# A minibinder against a Herbaspirillum DUF4426 domain-containing protein

## Sequences and site

Target: MLKKNLALAITVLIPSIFQPSFGEELDLGDIKLETSVYKQTGARDAMNRIYIEKVTVKPSRYLNTRSANKINAQLKQLSASFYAKSRQCNTPPKNIPWGYEFELLEATESGDTLTIVFDATSACSGRHSFKKVKRNFSVQTGALIPED

Starting binder: QKKSPAFVRTFMVLFHAKLGRESRRALRTGSVAGVEAHVEDTLEYAREEGLEEQEAEVRRIGAEVLAELRAEIAAAQ

Here is the predicted structure of the unmutated complex.
């Protein structure tokens, strides 16, 4: 994935020099989320890419620190597992584009449940996978609520 | 210099994946700039790789998606 910017000592044109975690805050009302993106691209941004969205919830009067920490541990584990799988995609067989994406699709709060949905798309070695990955959390306890 | 079926399928999967992401962003922001950029970059890639059929398809899909997004954005104002 190395672009020309890695061959230069200082490149003022490239955010990747300090690779800031460009967070986007999503306000659900009582709960706020922050997002950041790990992005790695090959020669063409439209193709040959890794795009992993990381989500953290912010503690607040409605989501105490202990519960937020439990939710964030689950979200971190989830994004880390997708990142680990994406590394196998970075060594593709010749002449086939590749991509591995884990994108926040939806985040909603209803009652005392926080629901976060990710869209996971992989296209590695000509094999494709499309998953929606849904996690429901208790706002009160931070516990992962099993899906039916 | 013909691309394999696996290449062509993967090209379109990746086009659609980012197209969906950029479309959702357009609805949130009220700007289709990201969709336009993605379609243009994908058309350029198709031309570079000699993917004539896929270039035509990307152009058609891109035009359709942009028209729909512009209408939805205008209706939300």
């Amino acid at each position: 994935m190395l672009k020309k910017n890695l061959a230069l000592a200082i490149t003022v044109l490239i955010p990747s020099i300090f690779q800031p975690s460009f967070g986007e805050e999503l306000d659900l009302g009582d709960i706020k989320l922050e997002t950041s993106v790990y992005k790695q691209t090959g020669a063409r941004d439209a193709m040959n890419r890794i795009y992993i969205e990381k989500v953290t919830v912010k503690p607040s009067r409605y989501l105490n620190t202990r519960s937020a920490n439990k939710i964030n541990a689950q979200l971190k584990q989830l994004s880390a597992s997708f990142y680990a799988k994406s590394r196998q995609c970075n060594t593709p067989p010749k002449n086939i584009p590749w991509g591995y994406e884990f994108e926040l699709l939806e985040a909603t709060e209803s009652g005392d449940t926080l629901t976060i949905v990710f869209d996971a798309t992989s296209a590695c070695s000509g094999r494709h996978s499309f998953k929606k990955v849904k996690r429901n959390f208790s706002v009160q306890t931070g516990a992962l609520i099993p899906e039916d | 210099q013909k691309k394999s079926p696996a290449f062509v399928r993967t090209f379109m999967v990746l086009f659609h994946a980012k197209l969906g992401r950029e479309s959702r962003r357009a609805l949130r922001t009220g700007s289709v700039a990201g969709v336009e950029a993605h379609v243009e970059d994908t058309l350029e890639y198709a031309r570079e790789e000699g993917l004539e059929e896929q270039e035509a398809e990307v152009r058609r899909i891109g035009a359709e998606v942009l028209a729909e997004l512009r209408a939805e954005i205008a209706a939300a104002q």

All structures were computed, and every statement about binding is a prediction drawn from a score for the modelled interface.

The binder's first helix lay across the target's strands and adjoining loops. Binder T10, F11 and L14 faced a largely nonpolar patch that included target M47, P97 and A123, while binder R21 and R24 paired with target E101 and E103. The second helix presented three acidic residues to target R44.

Each step mutated the parent, meaning the best design so far, and was compared with it. Residues below are the binder's unless marked as the target's.

## The nonpolar patch and its surroundings

Step 1 combined T10S, A17Y, D41M and Y45S, and was inferior by the score. S10 kept the hydrogen bond to target H128 but lost target I96, M41 gave up the salt bridge to target R44, and S45 was left with glancing contacts. The binder shifted, and new packing of Y17 against target T121 and F130 apparently did not compensate.

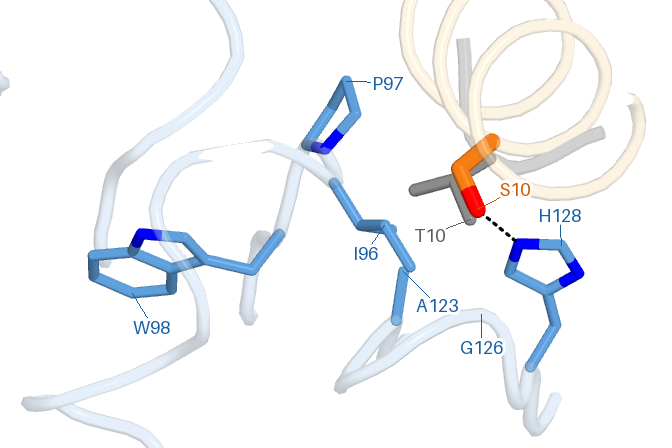
T10S near target I96, P97 and H128, with the old side chain gray, the new one orange and target residues blue. The close-ups each come from a single predicted structure, whose polar contacts are dashed; only those that persist from model to model count as bonds in the text.

In step 2, L14V with E48K was predicted to be damaging. L14 had touched target M47, R49, P97, W98, G99 and A123; the shorter valine reached only M47 in a shifted pose. K48 lost the salt bridge to target R44, so either poorer filling or charge reversal could have been responsible.

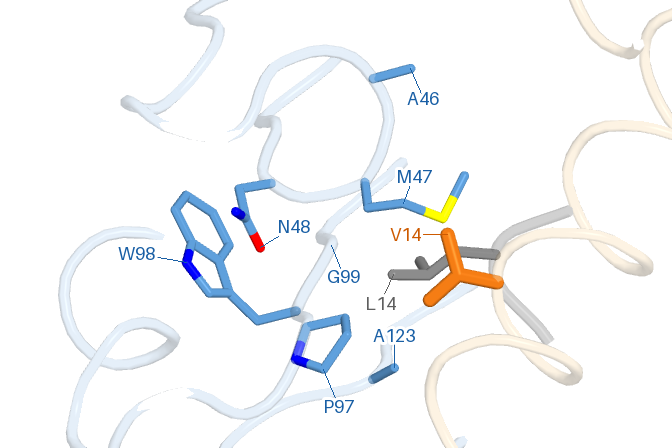
L14V near target M47, P97, W98 and G99.

T10W and Y45W, in step 3, were far inferior by the score. The model could not place this variant reliably. Tryptophan may be too large for the threonine's place beside target P97 and H128, although its effect was not separated from that at position 45.

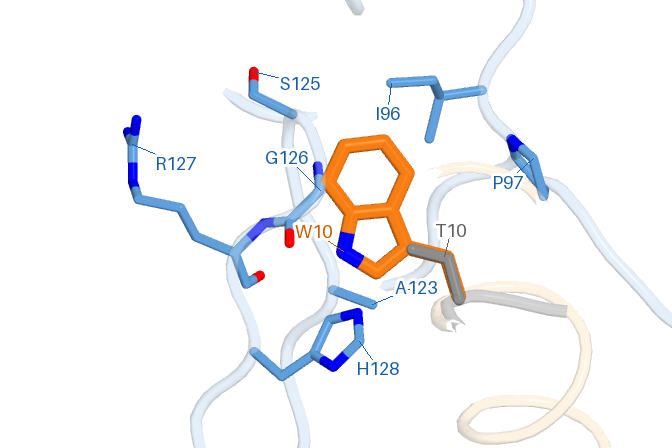
T10W overlaid on the parent's pose, near target I96, P97 and H128.

Step 4 made F11L alone, which was predicted to be tolerated, with essentially no change. Leucine lay against target M47 as phenylalanine had, suggesting that either hydrophobic side chain sufficed in this parent. F11 was retained.

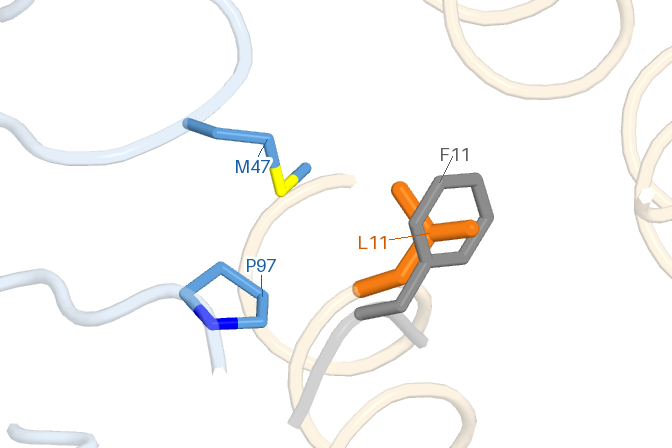
F11L beside target M47 and P97.

The pairing of L14A with Y45V in step 5 was predicted to be severely damaging. A14 kept the backbone hydrogen bond to target R49 but none of leucine's packing, and V45 touched target M47 but no longer R44. The binder moved, and H38 left target A46. Removing so much buried surface probably underlay the result.

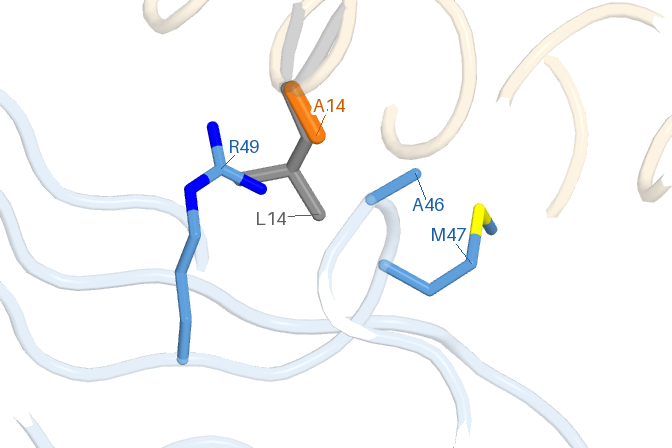
L14A, with the parent overlaid on the new pose, near target A46, M47 and R49.

Step 6, R24P with E44K, was far inferior by the score. No dependable binding pose emerged. The mutations removed the partners of target E103 and R44, respectively; proline may also have distorted the first helix, and lysine may have been repelled by the target arginine.

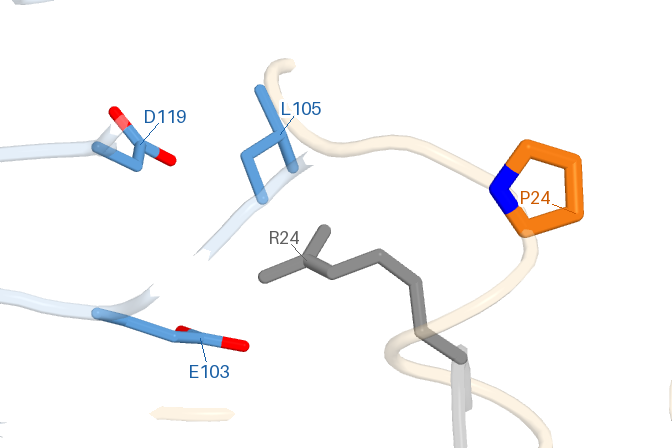
R24P overlaid on the parent's pose, near target E103, L105 and D119.

In step 7, T10F and L14F together were predicted to be highly damaging. The position of the binder became uncertain. Two rings one helical turn apart may have crowded the surface around target P97, and phenylalanine could not replace the threonine's hydrogen bond.

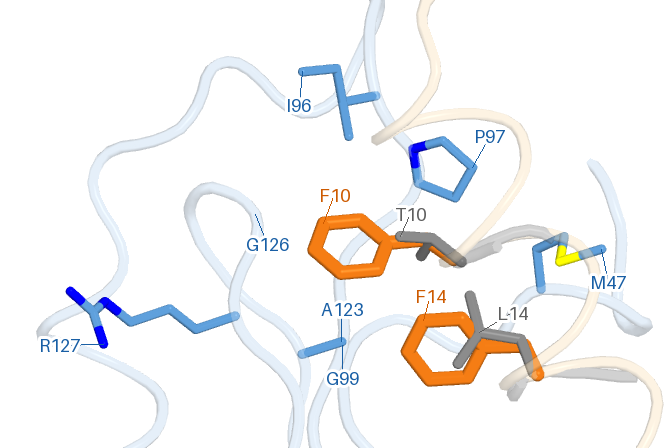
T10F and L14F near target M47, P97, G99 and A123.

Step 8 introduced K3L, L14M, G20R and D41E, and was superior by the score. In an adjusted pose, flexible M14 kept target M47, R49, W98 and G99, while Y45 gained target P97. E41 traded aspartate's salt bridge and hydrogen bond for packing on target R44 and A46 and a hydrogen bond to the backbone of target D45. R20 only grazed target D119 and T121, and L3 had no stable contact. No single mutation could be credited, and all four passed into the new parent.

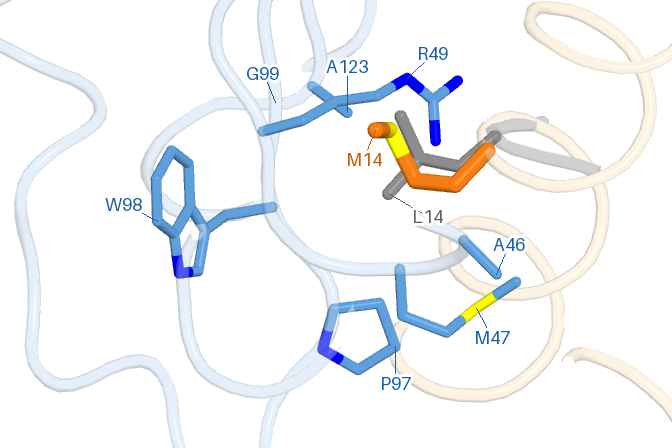
L14M among target M47, R49, W98 and G99.

## The charged flanks and the M47 contact

E41R, in step 9, was predicted to be damaging. Arginine held none of the glutamate's contacts, and the shifted binder lost the salt bridges from K18 to target D45 and from E44 to target R44. Repulsion by target R44 is a plausible cause.

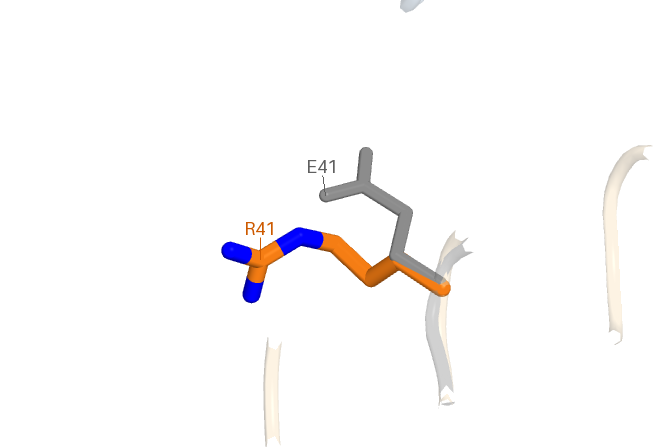
E41R, with the parent overlaid on the new pose and no target residue near enough to be drawn.

Step 10 made F11L in the current parent, and it was inferior by the score. This time leucine lost target M47 and merely brushed target P97; the salt bridge from E44 to target R44 also disappeared. The contrast with step 4 suggests that the smaller side chain's reach depended on the surrounding residues and pose.

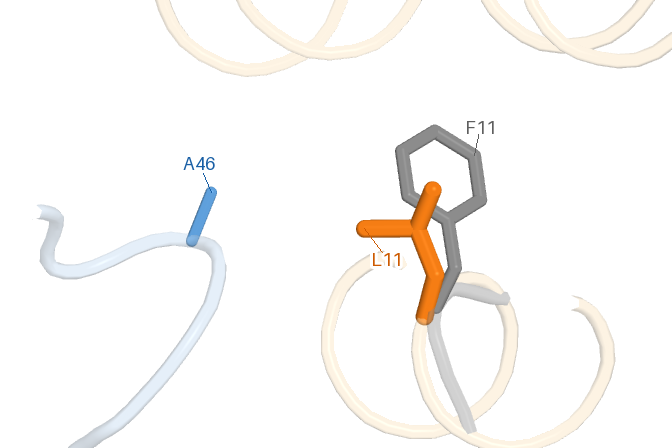
F11L, with the parent overlaid on the new pose, near target A46.

In step 11, R21F alone was predicted to be severely damaging. The complex could not be modelled with confidence. R21 had formed a salt bridge with target E101 and rested against target Y51 and E103. Despite the nearby positive charge of target R49, this acidic surface appeared to suit arginine much better than an uncharged ring.

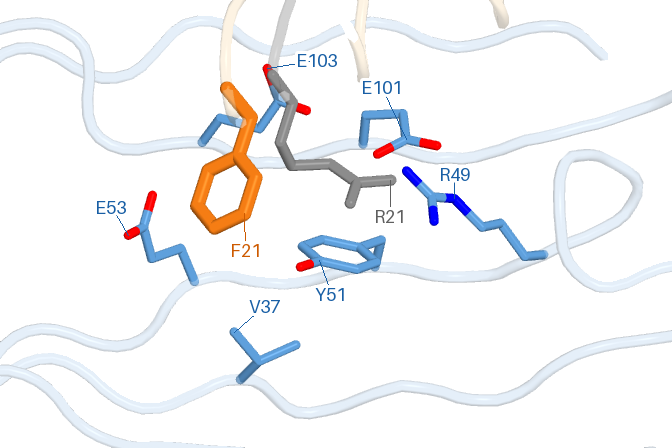
R21F near target R49, Y51, E101 and E103.

F11W, in step 12, was far inferior by the score. Tryptophan still touched target M47, but the binder moved: M14 lost target R49 and W98, and K18 lost target D45. A few contacts formed elsewhere, including A17 with target T121. The larger ring probably displaced the helix from its seat.

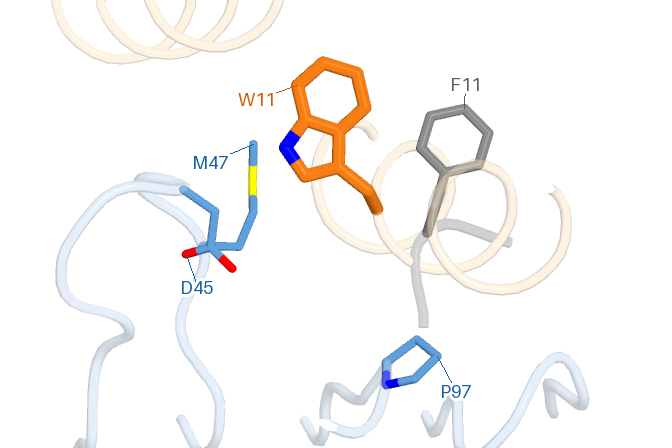
F11W near target D45, M47 and P97.

Step 13 combined M14T, R21I, E41A and E49L, and was predicted to be highly damaging. No reliable pose was obtained. The set shortened the central hydrophobic side chain and removed both the salt bridge to target E101 and the glutamate beside target R44. E49 had only skimmed target N95. Step 11 suggests that losing R21 might have been enough.

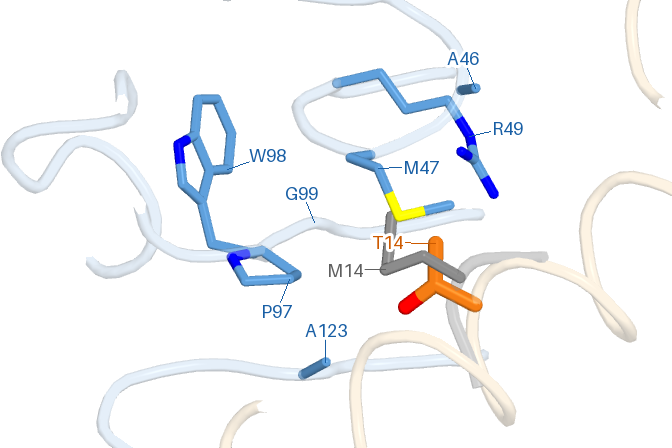
M14T overlaid on the parent's pose, near target M47, R49, W98 and G99.

R25N with R28Y, in step 14, was far inferior by the score. R25 had lightly touched target Y51, and R28 had formed a salt bridge with target E24. Their replacements made only marginal contact with the target's Q19–S21 loop, and the shifted binder lost the pairing of E44 with target R44. Reduced positive charge near the target's acidic residues may have contributed.

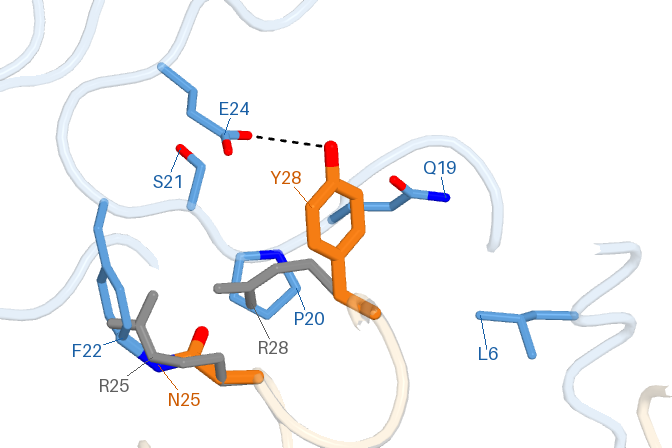
R25N and R28Y, with the parent overlaid on the new pose, near target Q19, P20, S21 and E24.

In step 15, M14Y with E44Q was predicted to be severely damaging. The binder's placement was unresolved. Glutamine removed a charge that had paired with target R44, and the rigid tyrosine may not have fitted against target W98 and G99, consistent with the other aromatic variant at this position in step 7.

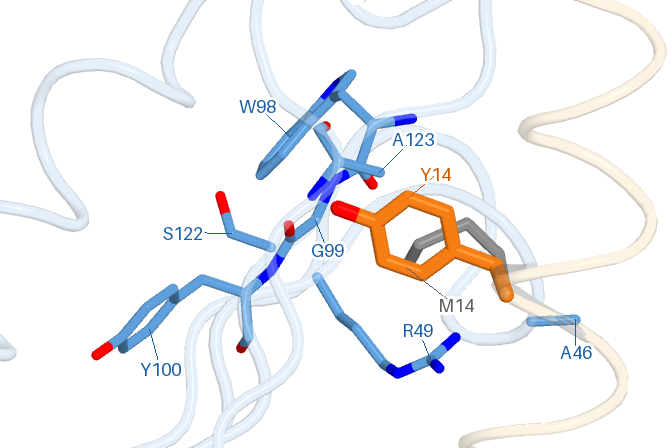
M14Y overlaid on the parent's pose, near target R49, W98 and G99.

## The N-terminal half of the first helix

Step 16, F15I, was far inferior by the score. Both side chains barely reached target M47, so direct contacts did not explain the size of the effect. The pose changed, separating F7 from target I96, M14 from target W98 and K18 from target D45. F15 may have supported the binder's own helix packing.

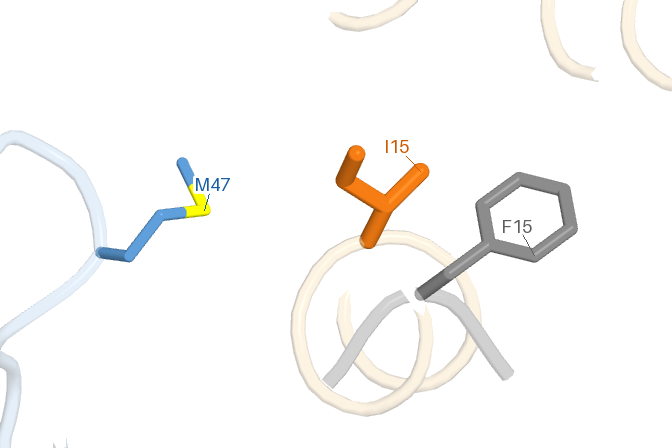
F15I beside target M47.

F7D, in step 17, was predicted to be advantageous. Aspartate kept target I96 but released target P97, which F11 now contacted. R21 added packing on target E101, and E49 gained a hydrogen bond to target N95. The benefit was probably indirect, with the smaller residue letting its neighbours settle; aspartate also generally suits the start of a helix. This variant became the parent.

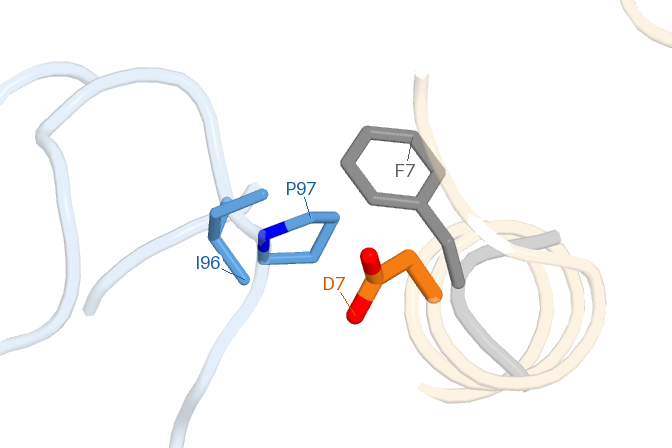
F7D, with the parent overlaid on the new pose, beside target I96 and P97.

Step 18 paired R9F with H16L and was superior by the score. R9 had only grazed target H128, and H16 had lacked a stable partner. F9 now packed against target N5, A9, H128 and F130, and L16 against target A9, I10 and L13, so both engaged the target's N-terminal helix. R20 gained a salt bridge to target E103. Added hydrophobic burial probably outweighed the losses, which included the salt bridge from E44 to target R44. Both mutations were carried forward, their separate contributions unknown.

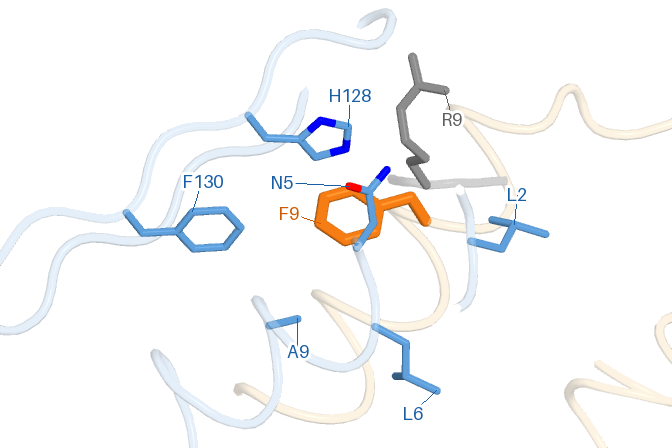
R9F near target N5, A9, H128 and F130.

In step 19, T10V was predicted to be damaging. Valine, similar in shape to threonine, kept target P97 and A123 and added target G126, but could not hydrogen-bond to target H128. R24 also lost contacts with target S21, L104 and L105. The comparison suggests that the threonine hydroxyl helped position the helix.

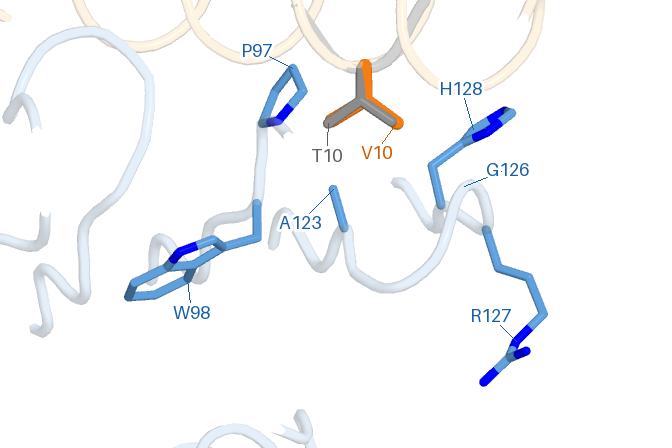
T10V, with the parent overlaid on the new pose, near target P97, A123, G126 and H128.

## The resulting interface

The best design came from step 18 and carried K3L, F7D, R9F, L14M, H16L, G20R and D41E. It was far superior to the start by the score, and its interface was predicted with confidence.

Final binder: QKLSPADVFTFMVMFLAKLRRESRRALRTGSVAGVEAHVEETLEYAREEGLEEQEAEVRRIGAEVLAELRAEIAAAQ

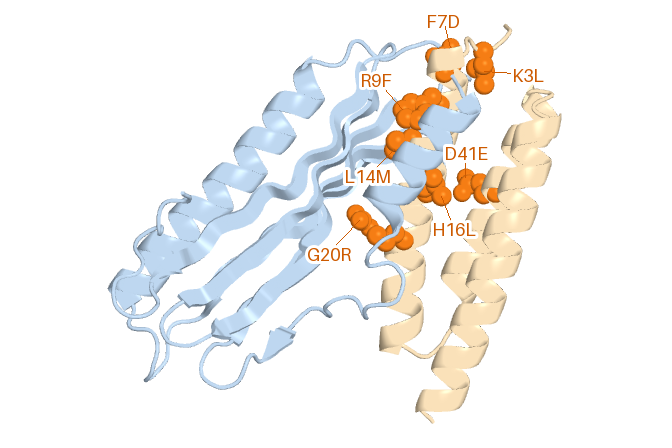
The whole final complex, with the target pale blue, the binder pale orange and side chains that differ from the start as orange spheres.

The predictions favored a first helix with a closely fitted nonpolar centre. Position 14 suited methionine or leucine against target M47, R49, W98 and G99; shorter and aromatic residues appeared only in inferior designs, though always alongside other mutations. Position 10 favored threonine, which was small enough to fit and could hydrogen-bond to target H128. Phenylalanine was the most dependable residue at 11, where leucine depended on context and tryptophan was damaging, and it was preferred to isoleucine at 15. Aspartate outperformed phenylalanine at 7, while hydrophobic residues at 9 and 16, tested together, extended the interface onto the target's N-terminal helix.

Around this centre, the models favored complementary charge. R21 had the clearest support, paired with target E101. In the final model, R20 and R24 also met target E103, and K18 met target D45; replacing R25 and R28 together was costly. On the second helix, E41 and E48 faced target R44, and Y45 covered target M47 and P97. The predictions argued against positive charge facing target R44, loss of the arginines over the acidic strand, and bulky rings at positions 10 and 14.